Designing a minibinder against flavodoxin

Flavodoxin is a small bacterial protein that carries electrons on a bound flavin. The site considered here is made mostly of loops, where aromatic side chains and accessible backbone groups lie among acidic residues. The binder is a helical miniprotein of 90 residues. All the structures and effects described here come from a structural model, so they are plausible predictions that no experiment has checked.

Target sequence: MKTIIIYGTTTGNTEDVAKLIGQEIEDSEVVDVSSFEFDTITDYDLILLGSATFGFGELQDEWEEKADALDLYDISKKRVGIFGTGDQVSYPDSFAGSLSHLYNKVVESEAKIVGKTSTEGYDFEESESVVDGKFVGLVIDEDNQAQLTNKRVSDWVKQIKEEIA

Starting binder sequence: DALAERHIELMNKLRANRDDKDTIVELGEVNVAIAKKYGSVSGKDADEALKDLRKEKDARKAFMLVLRFAAKAVAKGGIPKDHPIVKMFN

The two are predicted to dock like this:
């Protein structure tokens, strides 16, 4: 299954997560959103989109510039996973809200979302990235729960592989 | 440090009222001062960023300009990792 992992990062946290995901998927490429050639997106079977969270739940700035490119190509027959980073202590009312912006784009594209995850094990007040009681993707907190990152990534990749099968 | 404390104060005000344009502009001015203190922006780029911010009438667009400037300053390096301006990005 040919996989593209497209990340937007400022401090490197989301890039690090993207690279960990890529290590778990044999036929994968990891690309910064600022460098990704969106006209190639239909060449991939699994599309993983990752963003850092800015301020009060905003999408990372390079993703903000590029996200409308998702509308230009038909990904409705593709599987899409979403991941992102947040700080549940500093931003408990808008925790990891960047994922919601990618989620809305993917829903509009009619692609199949894979890899929705439980909110169990997090301690926050509110997140726009929770839909029907689950995160819309993988949420990583490098600031407060870094020790859980490797397991969260490995479990998520395993979950996605099972969902696709 | 006074700049870090003011940044936190302004962020708390914006948490309570995200459409507060005057607070958004002041946060941008504080972020520029932080970036200059740590050598993370040129004076020319700082002046241009503030000019663009002050012209913007829409609060949401103004806040996006503040985030964009701060993200570039943080990415350039020099600002301590525990500084509150760095904590805008996760």
């Amino acid at each position: 299954m040919k996989t593209i992992i497209i990340y937007g990062t400022t401090t490197g946290n989301t890039e690090d997560v993207a690279k960990l995901i890529g290590q778990e998927i044999e036929d994968s490429e990891v690309v910064d959103v600022s460098s990704f050639e969106f006209d190639t997106i239909t060449d991939y079977d699994l599309i993983l989109l990752g963003s850092a969270t800015f301020g009060f739940g905003e999408l990372q700035d390079e993703w903000e510039e590029k996200a409308d490119a998702l509308d230009l190509y038909d990904i409705s027959k593709k599987r899409v996973g979403i991941f992102g980073t947040g700080d549940q202590v500093s931003y408990p009312d808008s925790f990891a809200g960047s994922l919601s912006h990618l989620y809305n784009k993917v829903v509009e594209s009619e692609a199949k979302i894979v890899g929705k995850t439980s909110t169990e094990g997090y301690d926050f007040e509110e997140s726009e990235s929770v839909v029907d009681g689950k995160f819309v993707g993988l949420v990583i907190d490098e600031d407060n729960q870094a020790q859980l990152t490797n397991k969260r990534v490995s479990d998520w990749v395993k979950q996605i592989k099972e969902e696709i099968a | 440090d006074a700049l870090a404390e003011r940044h936190i104060e302004l962020m708390n005000k914006l948490r309570a009222n995200r459409d507060d344009k005057d607070t958004i502009v002041e946060l941008g001015e504080v972020n520029v001062a932080i970036a200059k203190k740590y050598g993370s922006v040129s004076g020319k780029d700082a002046d241009e960023a503030l000019k663009d911010l002050r012209k913007e009438k829409d609060a949401r667009k103004a806040f996006m300009l503040v985030l964009r400037f701060a993200a570039k300053a943080v990415a350039k390096g020099g600002i301590p990792k525990d500084h509150p301006i760095v904590k805008m990005f996760n």

In the starting complex, the target's F56 is surrounded by binder residues: M11, L14 and R15 of helix 1, R18 in the following loop, and F63 of helix 4. The target's F54 meets the binder's L67, A71 and F89, while the binder's C-terminal residues form backbone hydrogen bonds with the target loops. Each mutant is made from, and compared with, the best design so far, called the parent.

The mutation A71L, in helix 4, is predicted to weaken binding. The alanine rests against target F54. Leucine keeps that contact and also reaches target T10 and D61, but other contacts disappear: binder L67 leaves target F54, binder M64 leaves target E64, and binder N90 leaves target D87. The larger side chain probably makes room for itself by shifting the rest of the interface. Alanine stays.

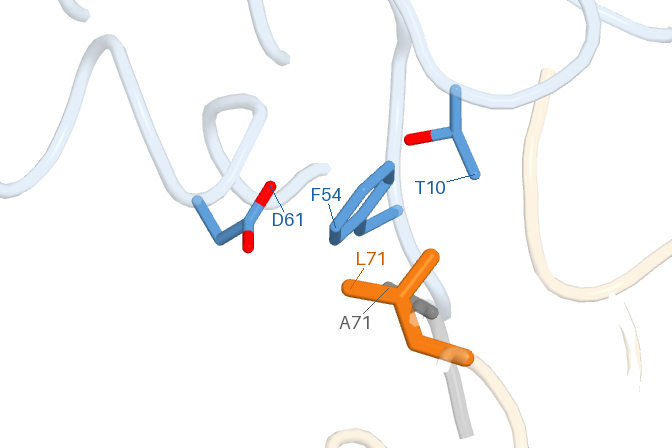
A71L beside target T10, F54 and D61, with the old side chain in gray, the new one in orange and target residues in blue. Each close-up shows one of several predicted models, with close polar atoms joined by dashes; the text follows the consensus of the predictions, so the two can differ.

With N90Q, at the binder's C-terminus, predicted binding is stronger. The asparagine lies against target G86 and D87, and its backbone hydrogen-bonds to target T53 and T85. Glutamine preserves all of this, adds packing against target T53 and Y91, and forms a hydrogen bond to the backbone of target G55. Its extra methylene appears to give the same neutral amide enough reach to engage the loop. This mutant becomes the parent.

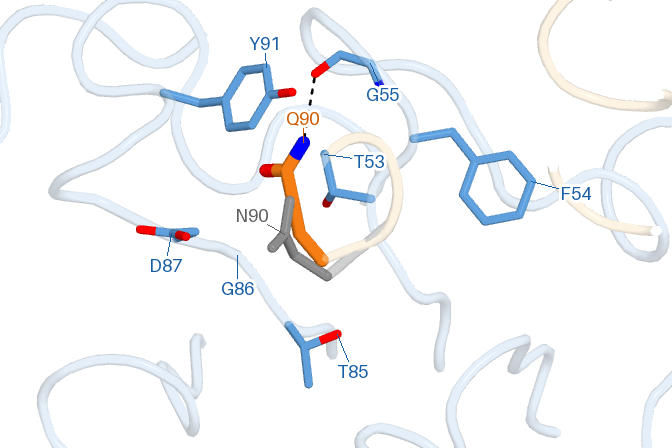
N90Q among target residues including T53, G55, G86, D87 and Y91.

The double mutant R60L, Q90E is predicted to bind more weakly. R60, in binder helix 4, forms a salt bridge with target E58 in the starting design but has no stable partner in the parent, and leucine only grazes E58. At binder position 90, glutamate keeps the bonds made by its backbone but loses the bond to target G55 and the packing against T53 and Y91. It also brings a negative charge near target D87 and D143. Repulsion is a reasonable explanation, although this mutant cannot separate the two mutations. Neither is kept.

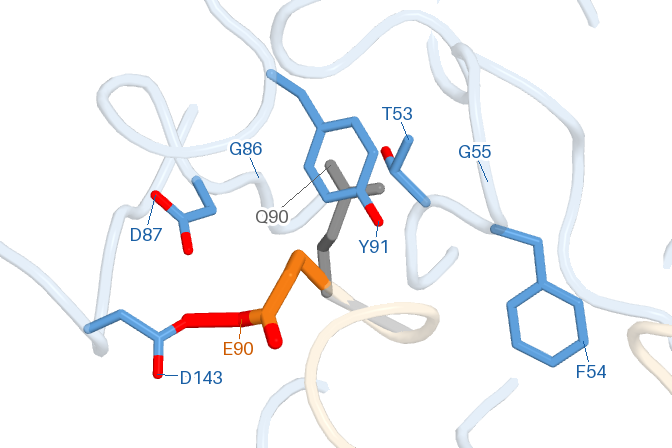
Q90E in the double mutant, with target residues including G55, D87, Y91 and D143.

Made alone, Q90E also gives weaker predicted binding. Here the residue abandons the glutamine's contacts, hydrogen-bonds to target N13 and the backbone of G86, and lies against the negatively charged target D143. Glutamate is almost the same shape as glutamine, but its carboxylate cannot donate a hydrogen bond and is likely to be unwelcome among acidic neighbours. The loss evidently does not require R60L, and the parent retains Q90.

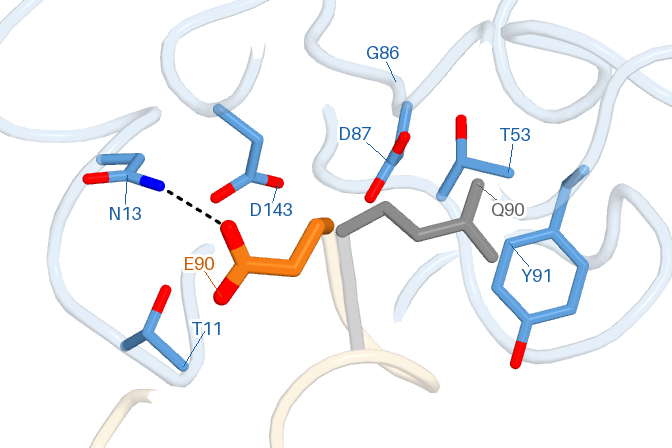
Q90E alone, with target residues including N13, G86, D87 and D143.

R68K, in helix 4, leaves predicted binding about the same. The arginine makes only glancing contact with target D61 and E65, whereas lysine forms a salt bridge with E65. A new ion pair need not bring a net gain, since charged groups give up favorable interactions with water to form it, and that may be the case here. The mutation is not carried forward.

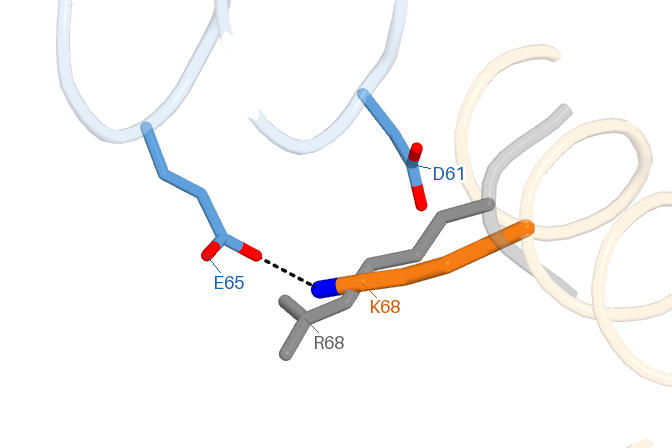
R68K near target D61 and E65.

Predicted binding is weaker when R15L and R18Q are made together, in helix 1 and the loop after it. Both arginines lie against target F56, and R18 also hydrogen-bonds to its backbone. Leucine and glutamine still touch F56, but the hydrogen bond is gone. The pair also removes positive charge from a binder that faces an acidic protein. Either effect could contribute, and neither mutation can be blamed individually. Both arginines remain.

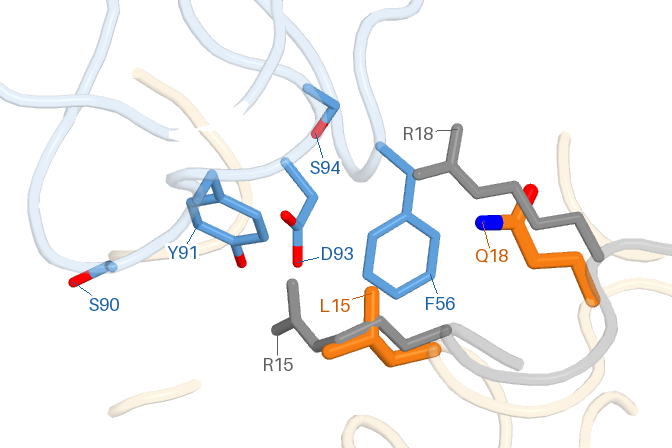
R15L and R18Q with target F56, S90, Y91, D93 and S94.

The mutant carrying R18S and Q90G is predicted to bind much more weakly. In the parent, these two loop residues hold different parts of the site: R18 engages target F56, and Q90 fits among target T53, G55, G86, D87 and Y91. The mutant cannot be placed reliably on the target, so there are no new contacts to interpret. Shortening both side chains plausibly removes too much support, and glycine may also loosen the terminus, but their shares in the loss are unknown. The parent is unchanged.

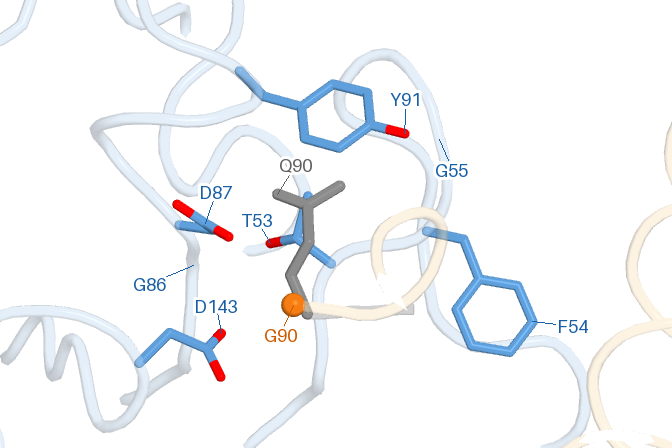
The Q90G position with target residues including T53, G55, D87 and Y91.

R68N makes no appreciable difference to predicted binding. The arginine's light contact with target D61 and E65 gives way to an equally light contact between asparagine and D61. Together with the lysine result, this suggests that neither length nor positive charge matters much at this helix 4 position in the present parent. R68 is retained.

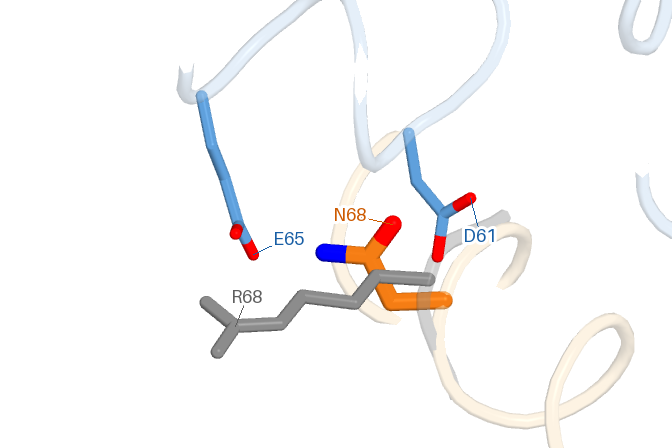
R68N near target D61 and E65.

The F63S mutant, also altered in helix 4, is predicted to bind about as tightly as the parent. Phenylalanine touches target F56, while serine makes no lasting contact with the target. Losing an aromatic contact might seem costly, but the helix 1 residues and R18 of the binder may cover F56 well enough without it. With no gain from the mutation, F63 stays.

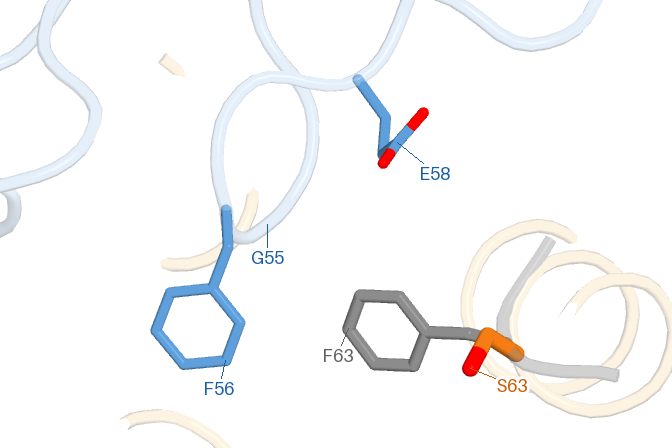
F63S with target G55, F56 and E58.

M64R, at the next position in helix 4, strengthens predicted binding. In the parent, methionine simply rests against target E58. Arginine instead lies along target E64, forms a salt bridge with it and donates a hydrogen bond to the backbone of target L59. It seems well suited to this acidic patch, because its long stem can pack while its guanidinium group serves both a carboxylate and a backbone carbonyl. The mutant, now carrying M64R and N90Q, becomes the parent.

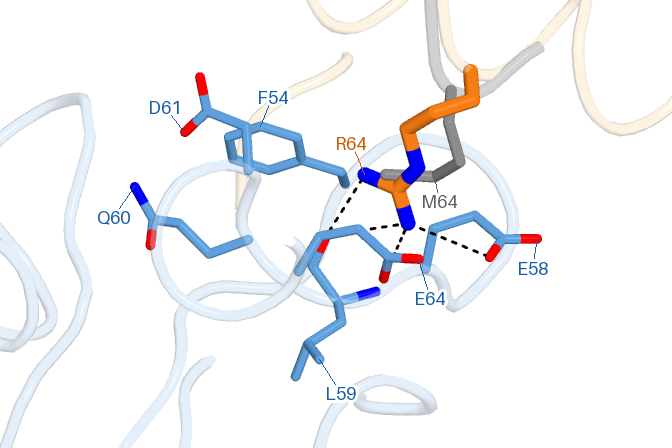
M64R among target residues including E58, L59, D61 and E64.

Predicted binding is essentially unchanged by A75V, further along helix 4. Alanine has no regular partner on the target. Valine reaches target T10, but binder L67 loses its contact with target E58. The gain and loss may offset one another, or both may be minor, and the mutation is set aside.

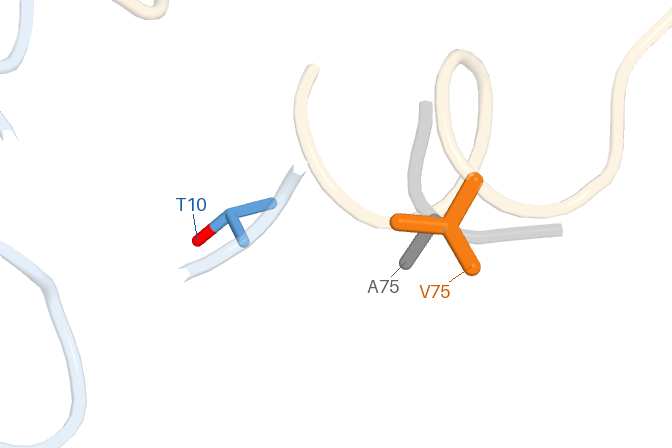
A75V beside target T10.

L14V, in helix 1, likewise has little effect on predicted binding. The shorter valine still contacts target F56. Nearby, binder R18 exchanges its hydrogen bond to the F56 backbone for a salt bridge with target E58, and binder M11 loses touch with target Y91. The cluster appears able to rearrange around a smaller hydrophobic residue without net benefit. The parent keeps L14.

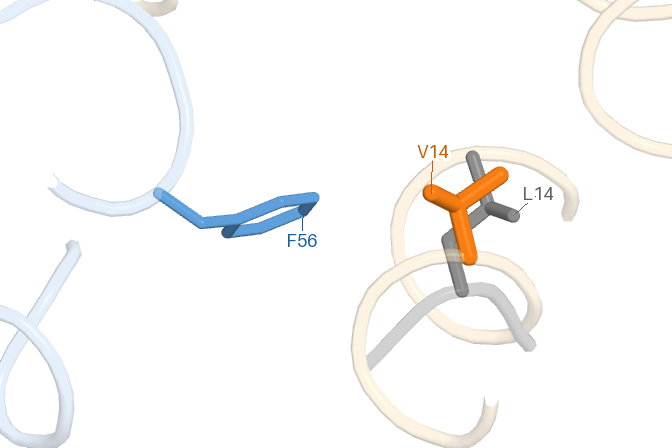
L14V beside target F56.

Combining A71M in helix 4 with Q90F at the terminus makes predicted binding much weaker. Methionine, like the earlier leucine, extends beyond target F54 to T10 and D61. Phenylalanine preserves the packing partners and main-chain hydrogen bonds of Q90, but its ring cannot make the side-chain bond to target G55. Crowding at binder position 71 and loss of the amide at position 90 would both agree with earlier mutants, although their contributions cannot be separated here. Both mutations are discarded.

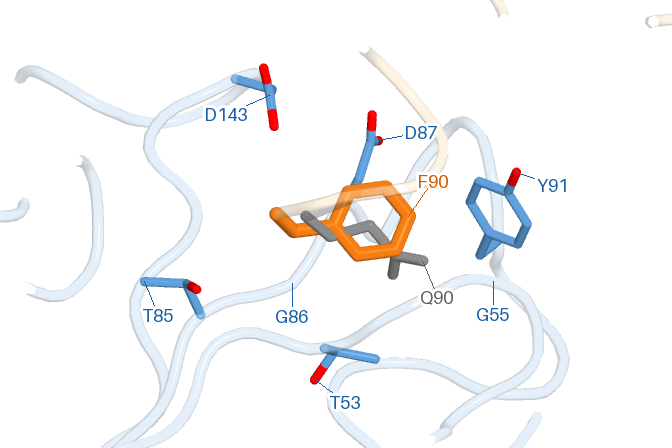
Q90F among target residues including T53, G55, D87 and Y91.

The helix 4 double mutant F63Q, R64Y is predicted to bind more weakly. Glutamine gives up the phenylalanine's contact with target F56 and only brushes E58. Tyrosine still lies against target E64 and gains a hydrogen bond to target E65, but the arginine's salt bridge and its bond to target L59 are lost. Farther away, binder L14 separates from target F56, and the backbone of binder K87 loses its bond to target Y91. Since serine is tolerated at position 63 in an earlier parent, removal of R64 is a plausible cause, but the pair does not establish it. Neither mutation is adopted.

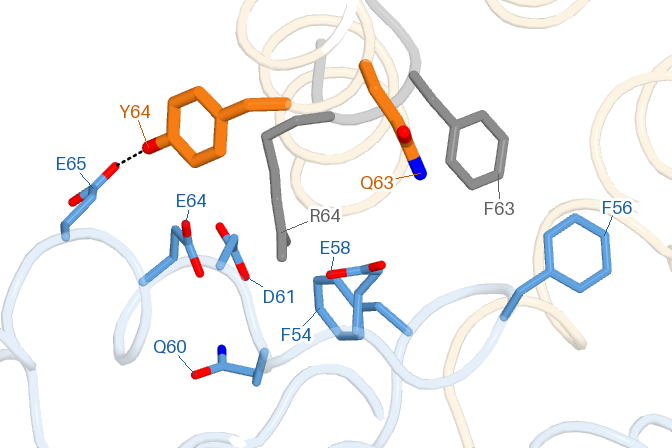
F63Q and R64Y with target residues including F56, E58, E64 and E65.

With S40V and K76N, both in binder loops, the protein is predicted to bind more tightly. Neither position makes a sustained contact with the target before or after mutation, so the contacts do not explain the gain. An indirect effect on the binder's shape is possible, and it could come from either mutation or both. The two are carried forward together in the new parent.

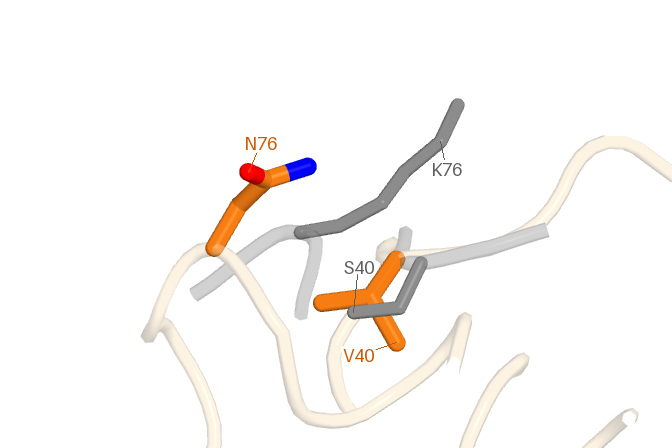
S40V and K76N, with no target residue close enough to be drawn.

M11F, in helix 1, greatly weakens predicted binding. Methionine contacts both F56 and Y91 of the target, and phenylalanine keeps those partners while adding target G55. The contacts alone do not account for so large a loss. One interpretation is that flexible methionine fits between the target's aromatic residues in a way that a rigid, bulkier ring cannot. M11 is retained.

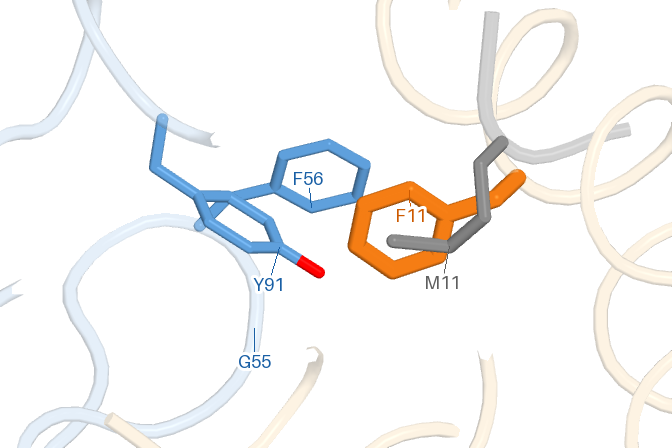
M11F with target G55, F56 and Y91.

The best design overall carries S40V, M64R, K76N and N90Q. Its predicted binding is much stronger than that of the starting design, and its interface is modelled with confidence.

Final binder sequence: DALAERHIELMNKLRANRDDKDTIVELGEVNVAIAKKYGVVSGKDADEALKDLRKEKDARKAFRLVLRFAAKAVANGGIPKDHPIVKMFQ

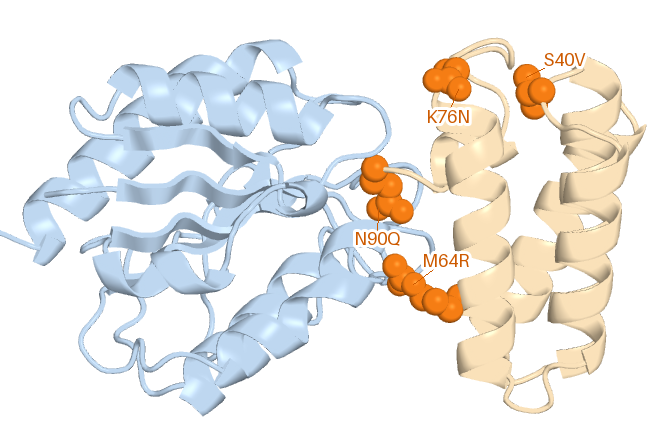
The final complex, with the target in pale blue, the binder in pale orange and side chains that differ from the start as orange spheres.

For this site on flavodoxin, the predictions favor a binder that covers the aromatic residues without crowding them. Target F56 is enclosed by binder M11, L14, R15, R18 and F63, and target F54 by binder L67, A71 and F89. Methionine is preferred to phenylalanine at position 11, a small side chain suits position 71, and the arginines at 15 and 18 are better kept than replaced together. Positions 14 and 63 each tolerate a smaller residue.

The predictions also favor hydrogen bond donors that reach the target's backbone and suit its negative charge. Binder residues 87, 88 and 90 attach to the target loops through their main chain, and a neutral glutamine at 90 adds a bond to target G55. Arginine at binder position 64 bonds to target L59 and pairs with a nearby carboxylate, which in the final complex is target D61. Binder R68 also pairs with D61 there, although it is replaceable in an earlier parent. The changes to avoid are a negative charge at position 90, extra bulk at 11 or 71, and combinations that strip away the hydrogen-bonding side chains of R18, R64 or Q90.